Changing a nanobody against very short patch repair endonuclease

The target is very short patch repair endonuclease from the Terrabacteria group: MQAVKSRDTAPEKAIRSLLFKKGFRYRIDCRPIEELNRRADILFKSAKIAIFIDGCFWHGCPIHGSQAKSNAAFWMEKIKHNQERDLDTNMKLAQAGWTVIRIWEHEEPEKAVERIIEIFERRKPNP

The starting nanobody, numbered sequentially along its chain, is: QVQLQESGGGLVQAGGSLRLSCAASGNISSIYIAGWYRQAPGKERELVASIFSNGRTNYADSVKGRFTISRDNAKNTVYLQMNSLKPEDTAVYYCAAGLELRSGGITIFLGAPRYWGQGTQVTVSS

Co-folded model of the target and the binder:
């Protein structure tokens, strides 16, 4: 297992840059709620939007899903654990009234940003 | 558009059982979670039980071991089997559904349930 640090992947950086250019301000690598030991890659706290950018290998992307050549049982168990944790995170945040946006890292940043902005604008509480 | 219709509420003695049903109709393919909420007089609406599209379930601590949520995908119906009922289970029970929106490699889980039924009264006498 590689050491995990708060890393700015190229897709993550591109999404943040595009959002910033469009006038959006956000937090990075923050817990949406204190009770949850999970950090969102990008967070709009007042809007209650949590954004996760999922690595294709570690989260079992349908297109680029893991094809581990050695220790396949070990790596499949790690991916299953990550997927269960992702589901648990989505569930807990949704129950707390948060909108969760999950983006595969292979997704085009400009399309991701367009979708994020669309959701952000539709969060309007009125009526 | 999604419509939710509850049934199965009523009056029951403490220790008794009821089964609530929630039939979903309309554009139901985007539902990723369905569940039951309840609201007693003077209290906030609270989650009772939920079931995700993948079959995973969640329960409030106050009902664990007594209530079971299940679904019948052929009938697009979610059930709440309520056993060992107590007077404190008295409330209006609401079926609710939350949406999953997909676009390419982007999936959005909306926070609050988007669709609600009208509610069904459950009264547990002591």
């Amino acid at each position: 297992m590689q050491a995990v640090k708060s890393r700015d992947t190229a897709p993550e950086k591109a999404i943040r840059s595009l959002l910033f250019k469009k006038g959006f301000r956000y937090r990075i690598d923050c817990r949406p709620i204190e009770e949850l030991n999970r950090r969102a890659d990008i967070l709009f706290k007042s809007a209650k939007i949590a954004i996760f950018i999922d690595g294709c290998f570690w989260h079992g992307c349908p297109i680029h899903g893991s094809q581990a050549k050695s220790n396949a049982a070990f790596w499949m168990e790690k991916i299953k654990h990550n997927q269960e944790r992702d589901l648990d995170t989505n569930m807990k945040l949704a129950q707390a009234g948060w909108t969760v946006i999950r983006i595969w890292e292979h997704e085009e940043p400009e399309k991701a940003v367009e979708r994020i902005i669309e959701i952000f604008e539709r969060r309007k509480p009125n009526p | 558009q999604v419509q939710l219709q509850e049934s199965g509420g009523g009056l029951v003695q403490a220790g008794g059982s009821l089964r609530l049903s929630c039939a979903a109709s309309g554009n139901i393919s985007s539902i990723y979670i369905a569940g039951w909420y309840r609201q007693a007089p003077g209290k906030e609406r609270e989650l009772v039980a939920s079931i995700f599209s993948n079959g995973r379930t969640n329960y409030a601590d106050s009902v664990k071991g007594r209530f079971t949520i299940s679904r019948d995908n052929a009938k697009n119906t979610v059930y709440l089997q309520m056993n060992s009922l107590k007077p404190e289970d008295t409330a209006v029970y609401y079926c609710a559904a939350g949406l999953e929106l997909r676009s390419g490699g982007i999936t959005i889980f909306l926070g609050a349930p988007r669709y609600w039924g009208q509610g069904t009264q459950v009264t547990v006498s002591s």

Every structure here is computed, and every binding verdict comes from those predictions rather than from measurement.

Problem: Binder G111, in CDR3, makes a backbone hydrogen bond with target W98. Is predicted binding better after G111P, or not?

Solution: Better, yes, and this becomes the parent sequence. Proline gives up that bond but rests against target G97, W98 and T99, while binder A112 gains a backbone bond with target A94. The ring probably adds surface contact and steadies the loop.

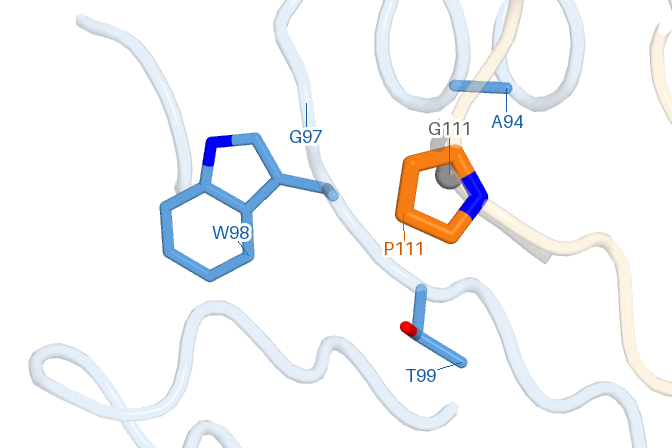
G111P beside target A94, G97, W98 and T99, with the old side chain gray, the new one orange and target residues blue. Here and below, any dashes link polar atoms that lie close in one sampled model; some don't hold up in repeat predictions, and the text doesn't count them.

Problem: Binder R114, in CDR3, has no lasting target contact. Can the R114D candidate out-bind the parent sequence in the model?

Solution: No, it falls short and is dropped. Aspartate only grazes target R122, and binder A112 loses its hold on target A94. The cost may come from disturbing the nearby loop.

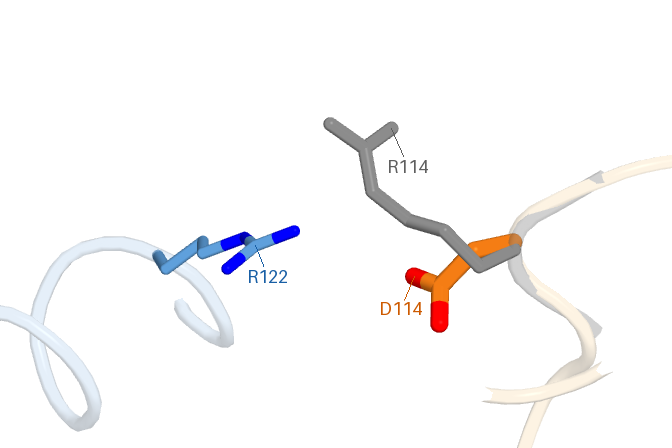
R114D near target R122, with the old binder laid onto the new pose.

Problem: Binder A112, in CDR3, touches target A94 and shares a backbone hydrogen bond with it. Tell me whether A112I affects predicted binding.

Solution: It seems to: binding weakens, so the parent stays. The bond survives but the packing against target A94 goes. In this setting, the extra bulk apparently finds nowhere useful to sit.

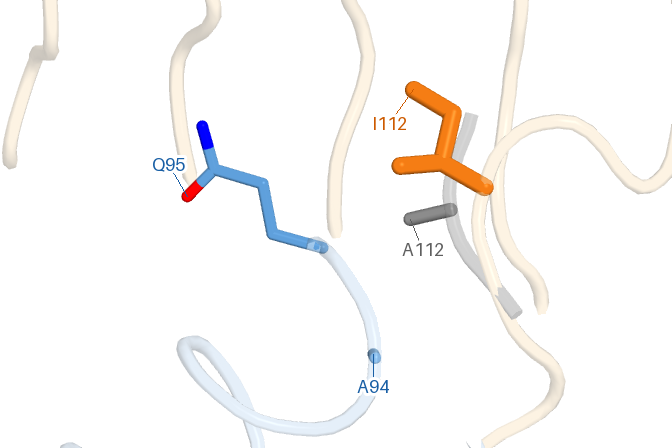
A112I beside target A94 and Q95.

Problem: Binder F109, in CDR3, lies against target N90, V100 and R102, with a backbone bond to V100. Would F109I be a predicted gain or loss?

Solution: A loss, and it is set aside. Isoleucine keeps its contacts with target N90 and V100 but misses R102, and binder contacts with target L87, M91 and A94 also lapse. The ring's longer reach probably helps this parent.

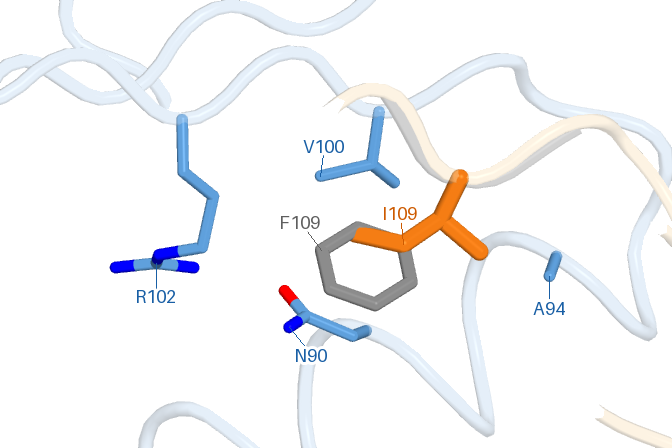
F109I among target N90, A94, V100 and R102.

Problem: Binder G105, in CDR3, hydrogen-bonds through its backbone to target W104 and E107. With G105D, is modelled binding tightened or loosened?

Solution: Loosened considerably, by the look of it, so the parent stands. Aspartate touches target W104, H106 and E107 and hydrogen-bonds to H106, but puts its negative charge near E107. Repulsion likely outweighs the added contact.

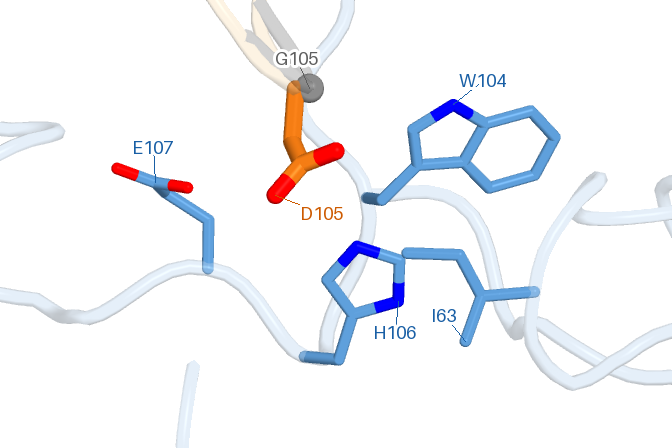
G105D near target I63, W104, H106 and E107.

Problem: The next candidate combines Y32F, G105L, F109I and A112I. Binder Y32, in CDR1, only brushes target N90 and A94. Binder G105 bonds to target W104 and E107, F109 meets target N90, V100 and R102, and A112 meets target A94. Tell me if this combination compromises predicted binding.

Solution: It doesn't; it strengthens it greatly, giving a new parent sequence. F32 settles against target L87, N90, M91 and A94, and L105 covers target W104, H106 and E107 without adding charge. I109 again misses target R102, while binder I33, L47, S50 and I112 now engage target Q95.

Better nonpolar packing is a plausible reason, but no single change can take the credit. F109I and A112I each hurt alone, so they are either tolerated costs or work differently in this company.

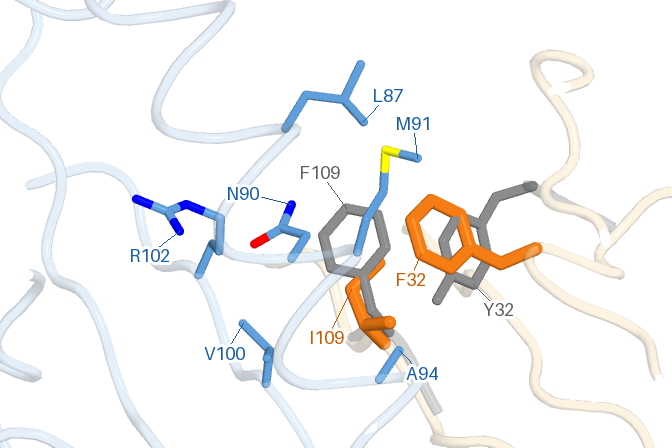
F109I and Y32F among target L87, N90, M91, A94, V100 and R102.

Problem: Binder I108, in CDR3, nestles against target I101, R115 and I119. Is predicted binding better after I108V, or not?

Solution: Not better; essentially unchanged, and I108 stays. Valine reaches the same residues, suggesting that a slightly smaller branched side chain suffices for this largely nonpolar patch.

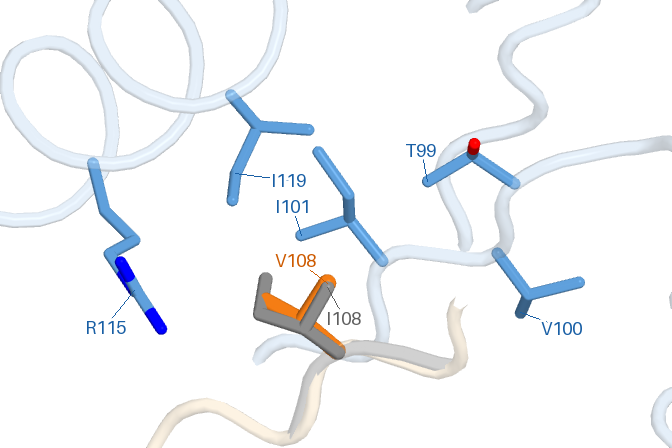
I108V near target T99, V100, I101, R115 and I119.

Problem: Binder I109 touches target N90 and V100 and keeps the backbone bond to V100. Can the I109E candidate out-bind the parent in the prediction?

Solution: No, it falls far short and is discarded. The model cannot place this binder reliably, so its contacts are unknown. Burying a charge where phenylalanine or isoleucine sat against a valine is probably costly.

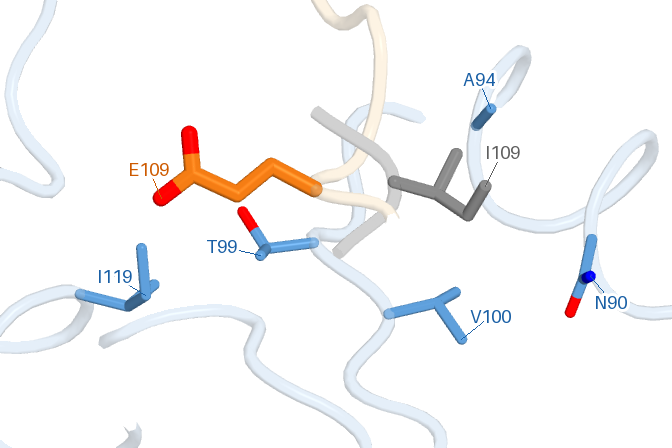
I109E laid onto the earlier design's pose, near target N90, A94, T99, V100 and I119.

Problem: This candidate makes L105G, L110P, P111G and I112A in CDR3. Binder L105 covers target W104, H106 and E107, and L110 skims target T99. Binder P111 meets target A94 and G97 through T99, and I112 meets target A94 and Q95. Tell me whether these changes affect predicted binding.

Solution: They seem to: binding weakens sharply, and the parent is kept. Both glycines make backbone bonds but lose the side-chain packing, P110 makes only light contact, and binder A112 disengages. Reversing the helpful G111P may contribute, though the blame cannot be divided.

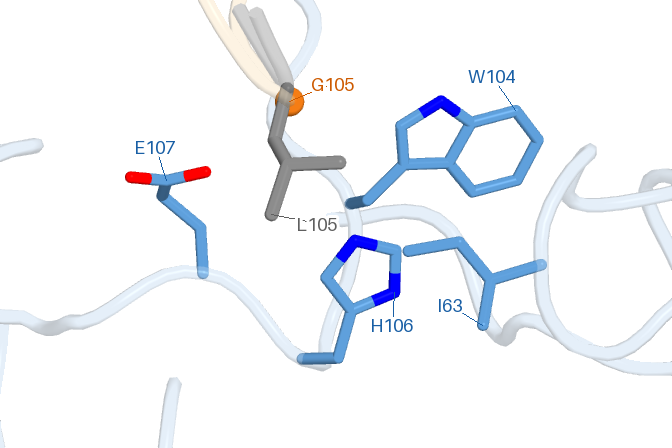
L105G near target I63, W104, H106 and E107.

Problem: Binder I33, in CDR1, leans on target Q95. Would I33S be a gain or a loss for modelled binding?

Solution: A large loss, so I33 stays. Serine makes no lasting contact, binder F32 loses target A94, and framework residue L47 loses target Q95. Isoleucine probably supports the surrounding packing as well as making its own contact.

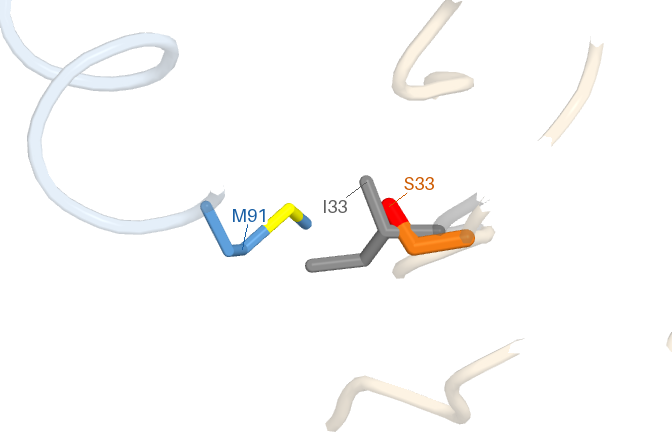
I33S near target M91, with the old binder laid onto the new pose.

Problem: Binder F32 lies across target L87, N90, M91 and A94. With F32G, is predicted binding tightened or loosened?

Solution: Greatly loosened, by the look of it, and F32 is retained. Glycine loses those contacts, the binder shifts, and binder L47 and S50 let go of target Q95. The ring appears to anchor the nanobody on this helix.

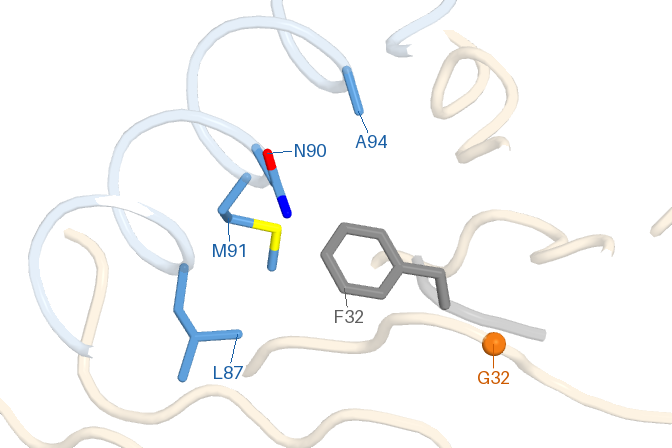
F32G beside target L87, N90, M91 and A94.

Problem: Next come I33M, N54F, L105Y and L110H together. Binder I33 touches target Q95, and N54, in CDR2, brushes target L87 and M91. Binder L105 covers target W104, H106 and E107, and L110 skims target T99. Tell me if this set compromises predicted binding.

Solution: Yes, binding is badly compromised, and the parent stays. M33 keeps target Q95, F54 meets target L87, Y105 extends to target I63, and H110 stays peripheral. However, binder F32 loses target L87 and A94, and S50 loses its hydrogen bond to target Q95. The new contacts may come at the anchor's expense.

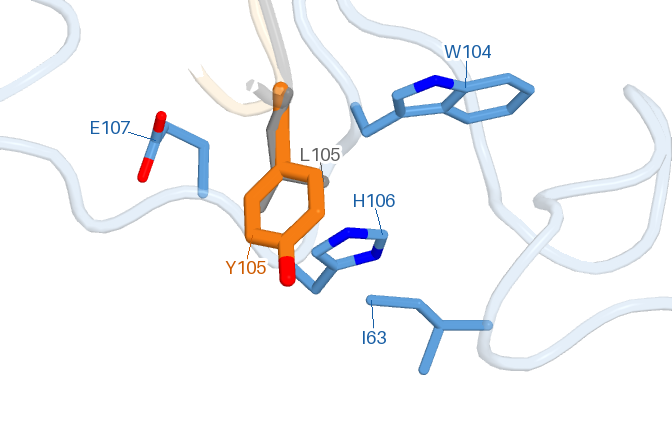
L105Y among target I63, W104, H106 and E107.

Problem: Another candidate joins I33F, L105H, I106L and L110F. Binder I106, in CDR3, sits against target I103, E107, A112 and R115. Binder I33 meets target Q95, L105 meets target W104, H106 and E107, and L110 skims target T99. Is predicted binding better afterward, or not?

Solution: Not. It's worse, and none is kept. H105 hydrogen-bonds to target E107, L106 adds target I101, and F110 makes only glancing contact. Yet binder F33, L47 and S50 all lack their former hold on target Q95, which may outweigh those additions, though no change is isolated.

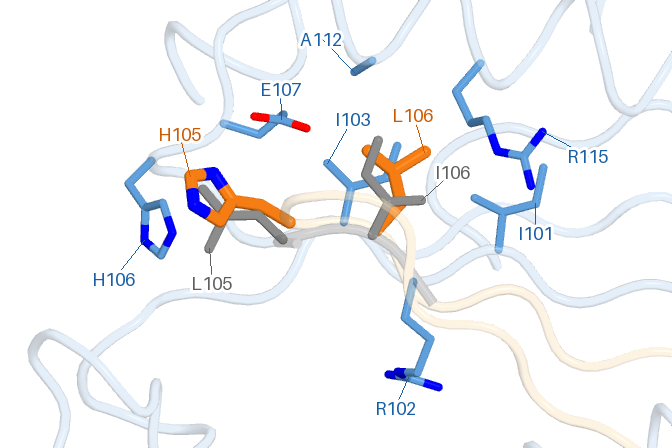
I106L and L105H near target I101, R102, I103, H106, E107, A112 and R115.

Problem: Binder P113, in CDR3, has no persistent target contact. Can the P113D candidate out-bind the parent in the model?

Solution: Yes, it can, and it becomes the parent sequence. Aspartate merely grazes target G97. Binder I33 gains target A94, while L47 and N58 lose target Q95. These contacts do not clearly explain the gain; removing proline may let the loop relax.

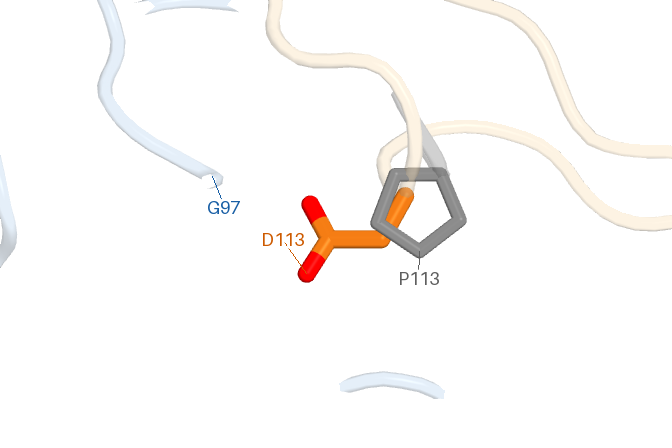
P113D near target G97.

Problem: Consider F32T, I106Q, L110I and P111L together. Binder F32 covers target L87, N90, M91 and A94, and I106 meets target I103, E107, A112 and R115. Binder L110 skims target A94 and T99, and P111 meets target A94 and G97 through T99. Tell me whether this affects predicted binding.

Solution: It seems to: binding weakens drastically, so the parent stands. No trustworthy binding arrangement emerges. Replacing the well-packed F32 and I106 with polar residues is a likely cause, but any of the changes could contribute.

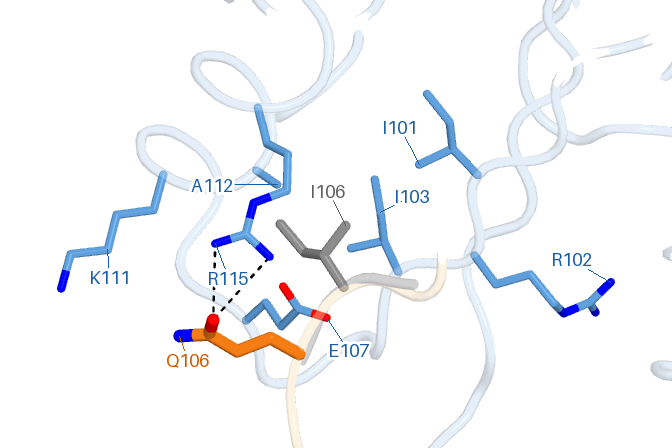
I106Q near target I101, R102, I103, E107, K111, A112 and R115.

Problem: This candidate carries A34M, E100L, L105G and R114D. Binder A34 (CDR1) and E100 (CDR3) make no regular target contact. Binder L105 covers target W104, H106 and E107, and R114 now hydrogen-bonds to the backbone of target R122. Would the set be a predicted gain or loss?

Solution: Neither one, and the parent is kept. M34 and L100 remain off the interface, G105 trades packing for a backbone bond to target E107, and D114 forms a salt bridge with target R122. Effects may cancel, but leucine at 105 appears dispensable in this combination.

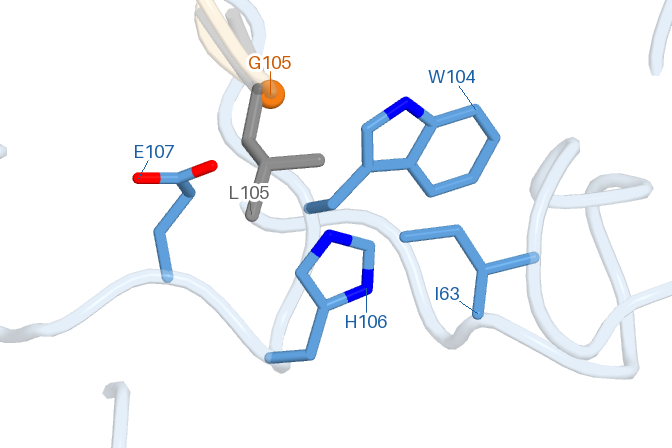
L105G beside target I63, W104, H106 and E107.

Problem: Take F52I, N58H, L101W and D113N. In CDR2, binder F52 touches target M91 and N58 brushes target Q95. In CDR3, binder L101 and D113 graze target R115 and G97 respectively. Is modelled binding tightened or loosened?

Solution: Seemingly neither, so the parent remains. I52 meets target L87 and M91, H58 meets target Q95, W101 reaches target I119, and N113 still grazes target G97. Binder S103 picks up target R115 as I108 loses it. The added contacts bring no evident net benefit.

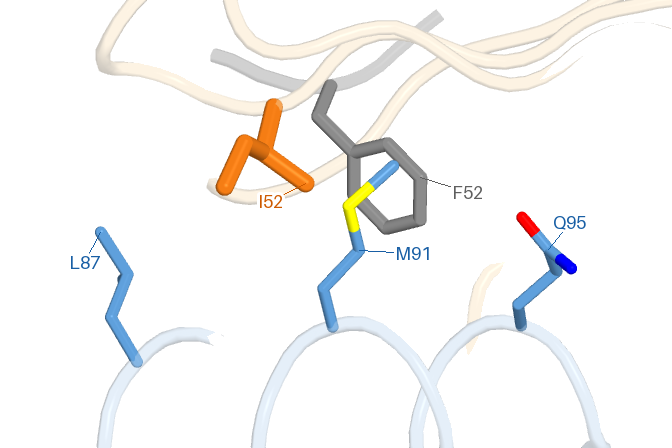
F52I beside target L87, M91 and Q95.

The best design carries Y32F, G105L, F109I, G111P, A112I and P113D, and is confidently modelled with far better predicted binding than the start: QVQLQESGGGLVQAGGSLRLSCAASGNISSIFIAGWYRQAPGKERELVASIFSNGRTNYADSVKGRFTISRDNAKNTVYLQMNSLKPEDTAVYYCAAGLELRSGLITIILPIDRYWGQGTQVTVSS

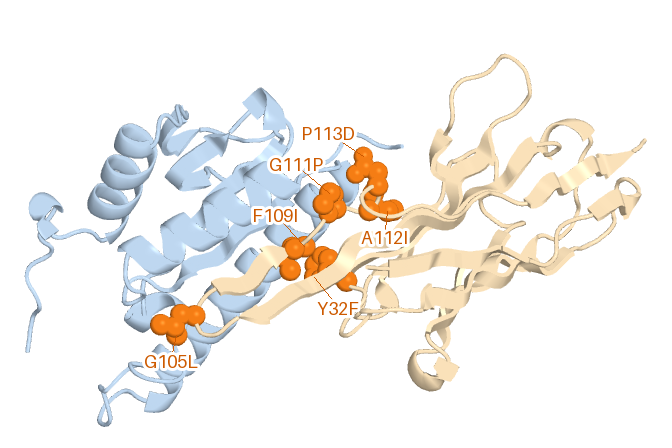
The final complex, with the target pale blue, the binder pale orange and side chains that differ from the start as orange spheres.

The predictions favor a CDR3 that runs along the target like an extra strand, with binder positions 105, 107 and 109 making backbone bonds to target W104, R102 and V100. Nonpolar side chains suit this stretch: isoleucine at 106, isoleucine or valine at 108, and isoleucine or phenylalanine at 109. Position 105 accommodates leucine or glycine. Proline is favored at 111, and aspartate over proline at 113, while I112 is supported only in combination.

On the target helix spanning L87 to Q95, the predictions favor phenylalanine at binder position 32 and isoleucine at 33, alongside the hydrogen bond from binder S50 to target Q95 and the salt bridge from binder R56 to target D88. They argue against acidic residues at binder 105 or 109, against stripping down 32 or 33, and against adding bulk that disturbs the packing on this helix.